Student: The target is a chalcone isomerase domain-containing protein from Vibrio: MLSLTLSPASFASPVASLNPVASLNKVGAGQMDYLFWSIYKAEYYLDSDLDQATLTVEEKLSDDSTRALKIEYLRAIESKALIQATAEQWQQLGYPKSKIDQWVAPLKVIWPNVESGSTLTVKVTSQGASQFYFNNALIGQVQDAQFGQAFLSIWLSEETSEPQLRRQLLGLRK

The starting nanobody, numbered sequentially, is: EVQLVESGGGLVQAGGSLRLSCVASGISSSLDNMAWYRQPPGNERDWVATIKDSGTNYADSVKGRFTVSRDNAKNTLYLQMNSLEPEDTATYYCWDITRNIWGQGTLVTVSS

Structure prediction before any mutation:
Amino acid sequence: MLSLTLSPASFASPVASLNPVASLNKVGAGQMDYLFWSIYKAEYYLDSDLDQATLTVEEKLSDDSTRALKIEYLRAIESKALIQATAEQWQQLGYPKSKIDQWVAPLKVIWPNVESGSTLTVKVTSQGASQFYFNNALIGQVQDAQFGQAFLSIWLSEETSEPQLRRQLLGLRK
Amino acid sequence: EVQLVESGGGLVQAGGSLRLSCVASGISSSLDNMAWYRQPPGNERDWVATIKDSGTNYADSVKGRFTVSRDNAKNTLYLQMNSLEPEDTATYYCWDITRNIWGQGTLVTVSS
């Protein structure tokens, strides 16, 4: 029943999409835990033209560069639960309900259920598009520059509910 | 075992229309999170559209011209392509995202 590994008769993607973070540099990495549960690992990336050692926090957060957050889930989570958690984090950060509703709508289409080992990566381009990759394959986009900033703020805002994870993602401790 | 088979590709003039089908077999439940991809000759594979019960999401290059739909009774995904341009020439693939299963593709050639 689970041997839910993809069937041997299935074709793997005939051509995998490019690794969405291959040309980017990792800034930091951390893990999200809740009580006794390990929920996911996260990695934050910036455009490869920049030397990480010389960047200020403000520069690491700049929308002038392509930014990416790669999340590897450590447990199965339904897409509905991921979306609800995202909406709750936006609410906690003080975004207006009308914006949250606007931003949730495309996620209901884009996001699949995840399993342990699945990755979901957002790549926020310098042009303001947010591209979502599931296991390195592009599965959707949101063409709203405010969405990308708001989505990354869940992890990177000073007001984040997870300040230790924020510091880890920004590489603030050696 | 689930298999996806695309069909409906062929030669069409610029400005024309074509409807692709992707039939799923070996499935015991309805289709869920599905996508269309395309690979232009000599280029990397491009995402075209994603569909779920809640709606559709399209790449900018096809928005307004392509429509994804499905018929769950027939376990079939469709791609209606209108106002075709030569740059739409590609092999089109359907992808069952949930099961991570790809079809073998169907070729669309758009002549100027």

All structures and outcomes here are model predictions, untested by experiment.

The binder's Asn57, in CDR2, rests against the target's Ile110 and hydrogen-bonds to its Gln141 backbone. Would N57L help or hurt the predicted interaction?

Tutor: Hurt, badly, and no reliable pose emerges. Leucine is similar in size but cannot hydrogen-bond through its side chain, which may matter here. The starting design remains our reference, the best so far.

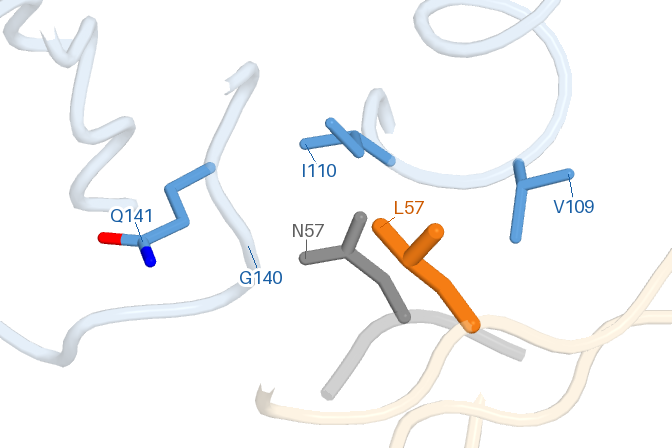
N57L near Ile110 and Gln141, with the old side chain gray, the new one orange and target residues blue. Dashes in these pictures mark polar contacts in a single prediction; the text counts only contacts that most of the models share.

Student: Does N57K, at the same site, make the binder stickier?

Tutor: No, far less sticky in the prediction, with no dependable placement. Lysine can donate hydrogen bonds, but is probably too long or too charged here.

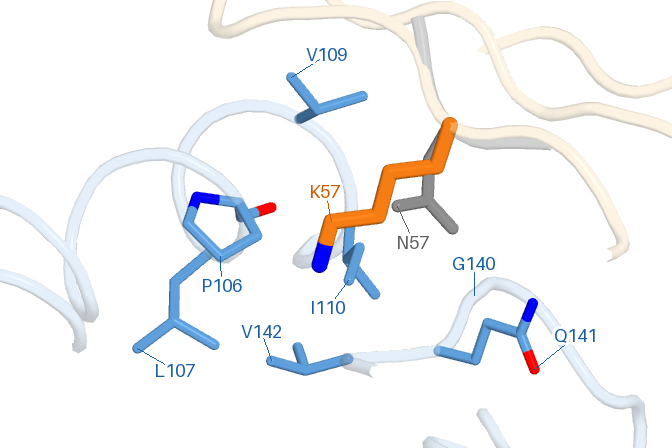
N57K laid onto the reference pose, near the target's Ile110 and Gln141.

Student: Ile97, in CDR3, lies against the target's Pro112, Phe134 and Ile139. Does I97P reduce binding?

Tutor: Yes, predicted binding falls steeply, and the pose becomes uncertain. Proline likely covers this hydrophobic patch poorly and may distort the loop.

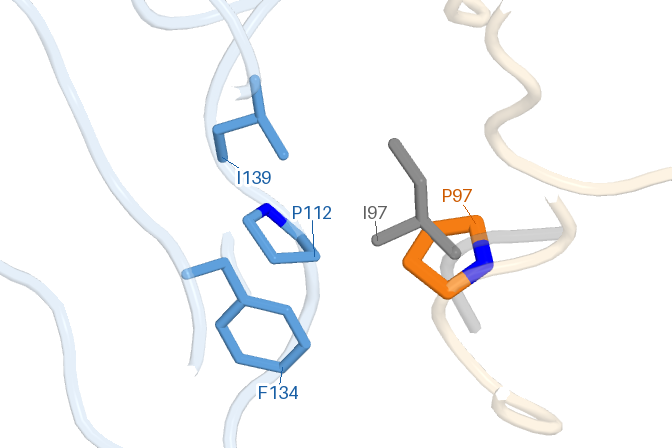
I97P laid onto the reference pose, beside the target's Pro112, Phe134 and Ile139.

Student: Would N57H help or hurt Asn57's hold on the target's Ile110 and Gln141?

Tutor: Hurt: predicted binding is much weaker, without a trustworthy pose. Histidine is polar, but its ring may be too bulky.

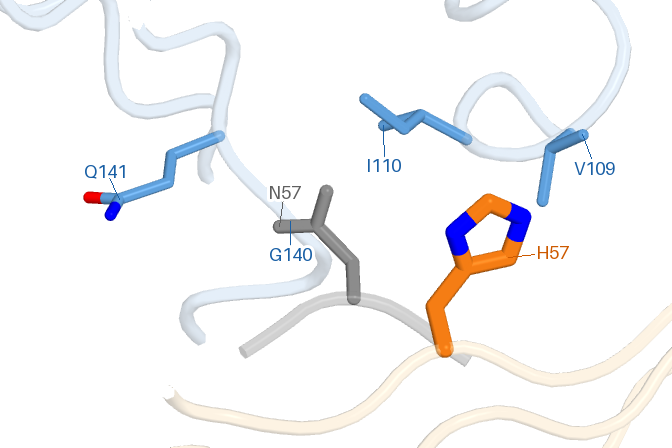
N57H beside the target's Ile110 and Gln141.

Student: Asn100, in CDR3, has no steady target contact. Does N100E make the binder stickier?

Tutor: No, less sticky, the model says. Glu100 hydrogen-bonds to the target's Asn135, but the binder's Trp95 loses its packing against the target's Ala137 and Ile139. The new bond seems not to repay that loss.

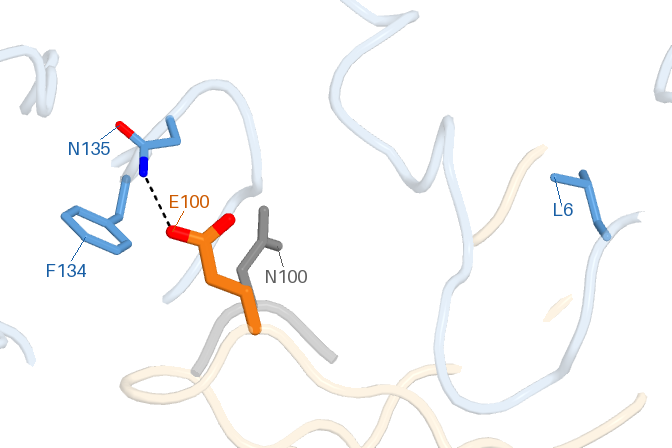
N100E near the target's Phe134 and Asn135.

Student: Does N100Y, at that same position, reduce binding?

Tutor: Yes, sharply in the prediction, and no convincing complex forms. Asn100 may support the shape of CDR3, though contacts alone cannot explain the drop.

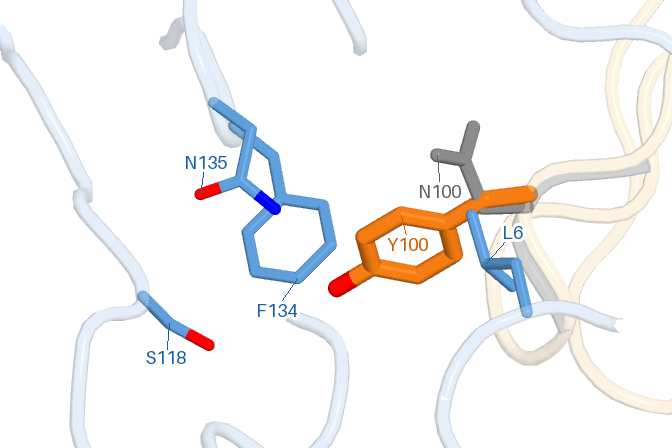
N100Y laid onto the reference pose, near the target's Phe134 and Asn135.

Student: Thr56, in CDR2, only grazes the target's Val109. Would T56I help or hurt?

Tutor: Neither, really, as modelled. Isoleucine also just brushes Val109, while the binder's Ile97 loses contact with the target's Pro112. Position 56 seems too peripheral for extra hydrophobicity to pay, and the reference stands.

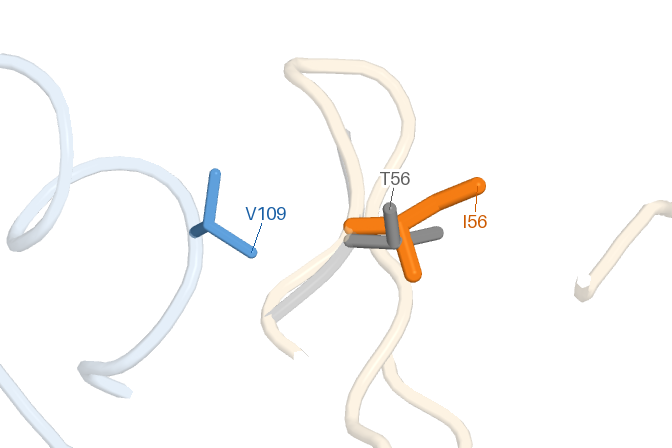
T56I beside the target's Val109.

Student: Lys52, in CDR2, leans on the target's Val109 and hydrogen-bonds to its Ser79 and Trp111 backbone. Does K52Y make the binder stickier?

Tutor: No, it is predicted to be far less sticky, with no settled pose. A rigid ring probably cannot copy lysine's slender stem and charged, hydrogen-donating tip.

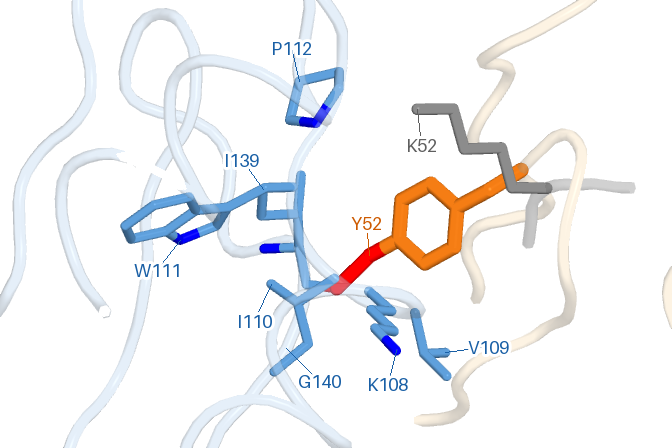
K52Y near the target's Val109 and Trp111.

Student: Thr98, in CDR3, makes no lasting contact with the target. Does T98Q reduce binding?

Tutor: No, it increases predicted binding. Gln98 lies against the target's Asn113 and hydrogen-bonds to both its backbone and side chain. The longer arm apparently brings an amide within reach of this polar loop residue. This variant becomes the reference.

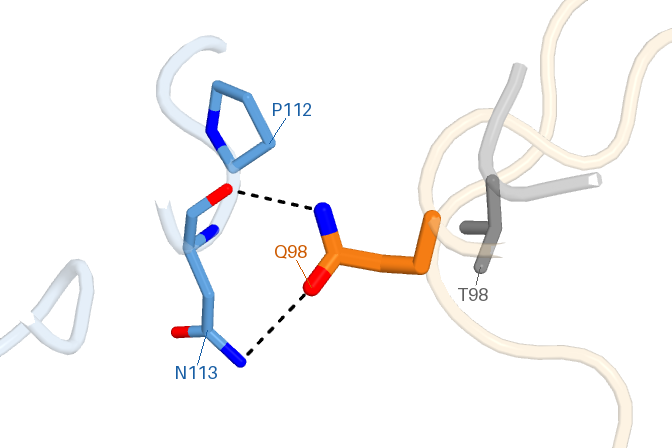
T98Q beside the target's Pro112 and Asn113.

Student: With Gln98 in place, Asn57 still meets the target's Ile110 and Gln141. Would N57H help or hurt now?

Tutor: Hurt, heavily, and the predicted pose is again unreliable. The gain in CDR3 does not appear to offset it.

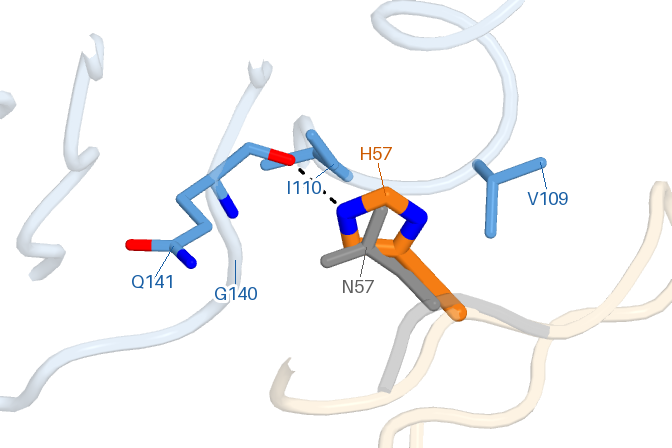
N57H in the Gln98 design, near the target's Ile110 and Gln141.

Student: Does N57R, at that site, make the binder stickier?

Tutor: No, much less sticky by prediction, with no credible placement. Arginine offers several hydrogen-bond donors, but like lysine it likely overshoots the space.

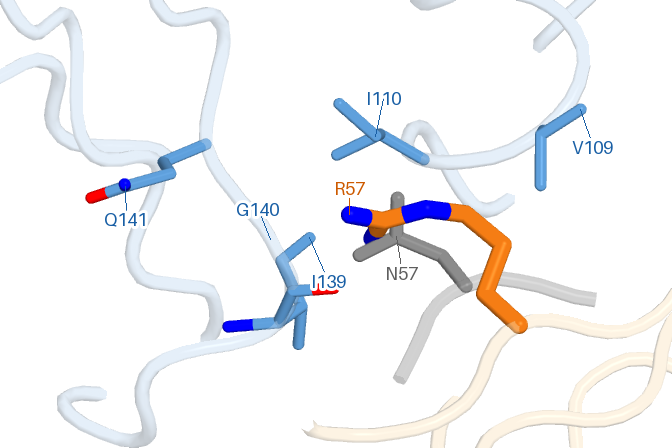
N57R near the target's Ile110 and Gln141.

Student: Asn33, in CDR1, makes only glancing contact with the target's Pro112. Does N33Y reduce binding?

Tutor: No, computed binding rises. Tyr33 nestles against the target's Ile110, Trp111 and Pro112 and hydrogen-bonds to the Ile110 backbone. The ring seems to fill unused hydrophobic space while its hydroxyl finds a partner.

Elsewhere, the binder's Ile97 and Trp102 gain packing on the target's Ile139 and Ser13, respectively. The binder's Glu44 leaves the target's Leu18, and Gln98 loses its bond to the Asn113 side chain. The reference now carries T98Q and N33Y.

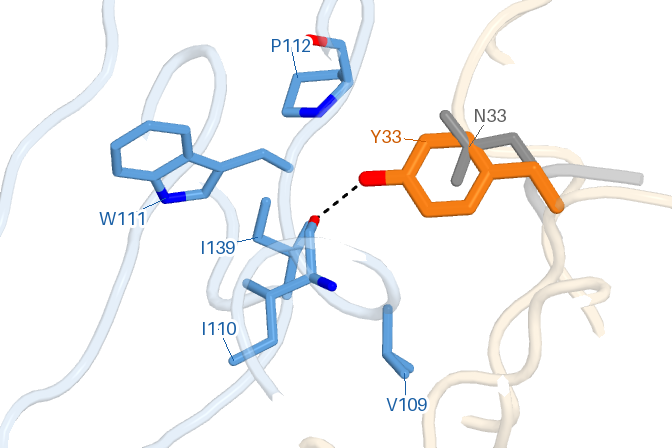
N33Y beside the target's Ile110, Trp111 and Pro112.

Student: Ser29, in CDR1, has no consistent target contact. Would S29Y help or hurt?

Tutor: Neither, really, in the prediction. Tyr29 finds no steady partner either, and the binder's Tyr93 slips off the target's Pro14. The ring is presumably too distant to contribute, so the edit is dropped.

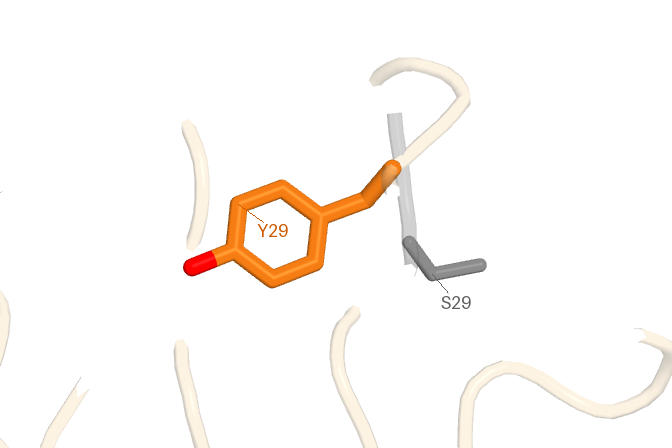
S29Y, with no target residue close enough to draw.

Student: Arg99, in CDR3, also lacks a steady contact. Does R99K make the binder stickier?

Tutor: No, about equally sticky, as computed. Lys99 keeps the charge and stays clear of the target, which may explain the tolerance. The binder's Tyr93 and Trp102 lose packing around the target's Ser13 and Pro14, at little apparent cost. The reference is unchanged.

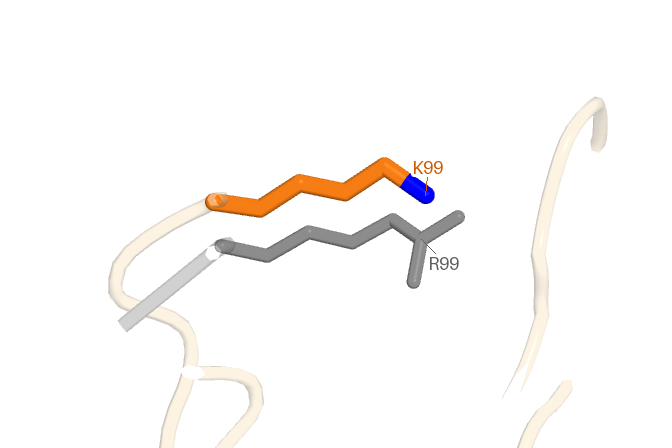
R99K, with no target residue near enough to show.

Student: Gln98 sits against the target's Asn113 and bonds to its backbone. Does Q98F reduce binding?

Tutor: Yes, the predicted loss is large. Phe98 gives up Asn113 and merely skims the target's Glu115, while the binder's Tyr33 loses its packing on Ile110. A nonpolar ring seems ill suited to this polar spot.

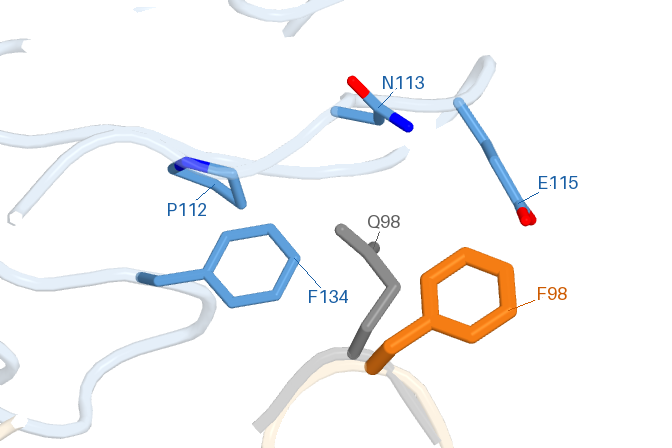
Q98F near the target's Asn113 and Glu115.

Student: With Tyr33 present too, would N57H help or hurt at the site by the target's Ile110 and Gln141?

Tutor: Hurt, greatly, though this prediction yields a pose. His57 contacts Val109 and Ile110 and keeps the Gln141 backbone bond. However, the binder's Tyr58 and Asp60 lose their bonds to Gln141, and Tyr33 loses its packing on Ile110. Keeping one bond seems insufficient when the ring unsettles its neighbors.

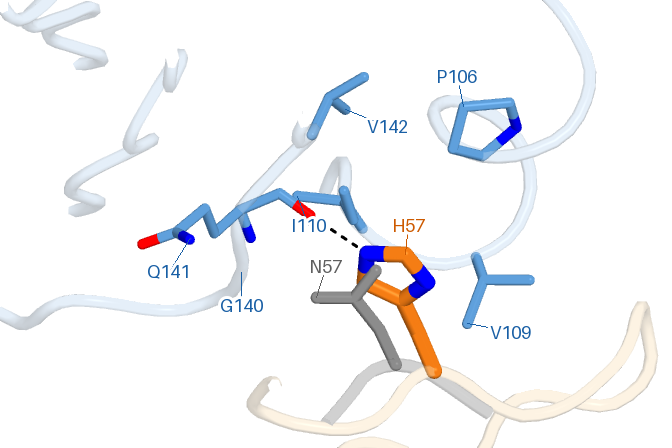
N57H in the Tyr33 and Gln98 design, near the target's Val109, Ile110 and Gln141.

Student: Thr50, in CDR2, hydrogen-bonds to the target's Ile139 backbone. Does T50I make the binder stickier?

Tutor: No, far less sticky in the model, which cannot place it reliably. Isoleucine removes the hydroxyl and adds bulk, probably leaving that backbone group without a partner.

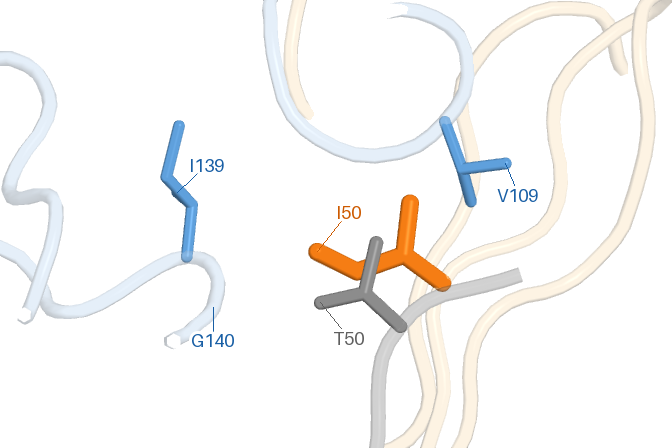
T50I beside the target's Ile139 and Gly140.

Student: Ile97 now contacts the target's Phe134 and Ile139. Does I97A reduce binding?

Tutor: Yes, predicted binding drops greatly and the pose is uncertain. Alanine is likely too small to cover the patch. Together with the proline result, this suggests isoleucine's bulk and shape matter.

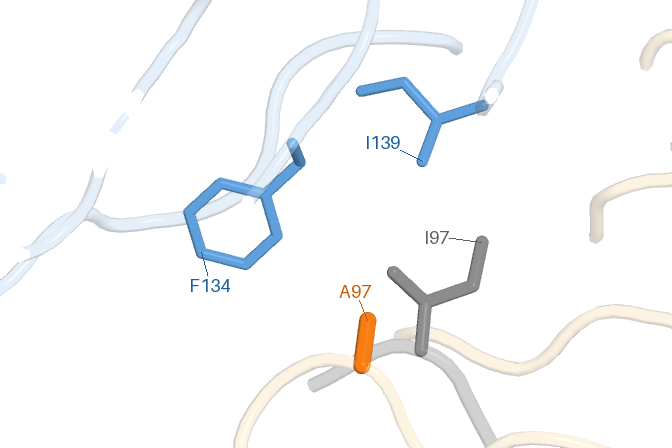
I97A beside the target's Phe134 and Ile139.

Student: Which design is best overall?

Tutor: The one with N33Y and T98Q, which has a confident modelled interface and is predicted to bind far better than the start: EVQLVESGGGLVQAGGSLRLSCVASGISSSLDYMAWYRQPPGNERDWVATIKDSGTNYADSVKGRFTVSRDNAKNTLYLQMNSLEPEDTATYYCWDIQRNIWGQGTLVTVSS

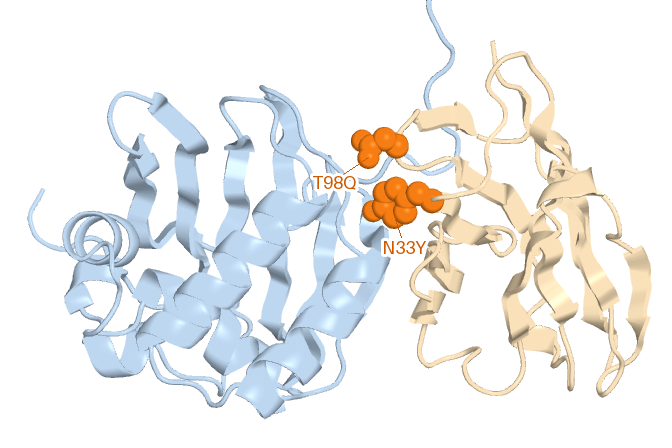
The final complex, with the target pale blue, the binder pale orange and the N33Y and T98Q side chains as orange spheres.

Student: What does this target want from a binder?

Tutor: The predictions favor hydrogen bonds to its backbone, surrounded by close hydrophobic packing. Along the target's strand from Ala137 to Gln141, the binder's Tyr37, Thr50, Asn57 and Tyr58 supply the bonds, while Trp47, Trp95 and Ile97 supply the packing. Asp60 adds bonds to the target's Gln141 and Gln143.

Across the target's Lys108 to Asn113, the models favor a slender donor like lysine at binder position 52, tyrosine at 33 and glutamine at 98, with Ser54 bonding to the Lys108 backbone. The binder's Arg45, Tyr93 and Trp102 cover the target's loop around Pro14. Several of these residues were never edited, so their roles rest on contacts alone.

The predictions argue for keeping small polar side chains at binder positions 50 and 57 and a substantial hydrophobic one at 97. They disfavor leucine, histidine and long basic residues at 57, tyrosine at 52, phenylalanine at 98, and glutamate or tyrosine at 100. The edits at 29, 56 and 99 change little, so added bulk looks useful only where there is room for it and a matching target surface within reach.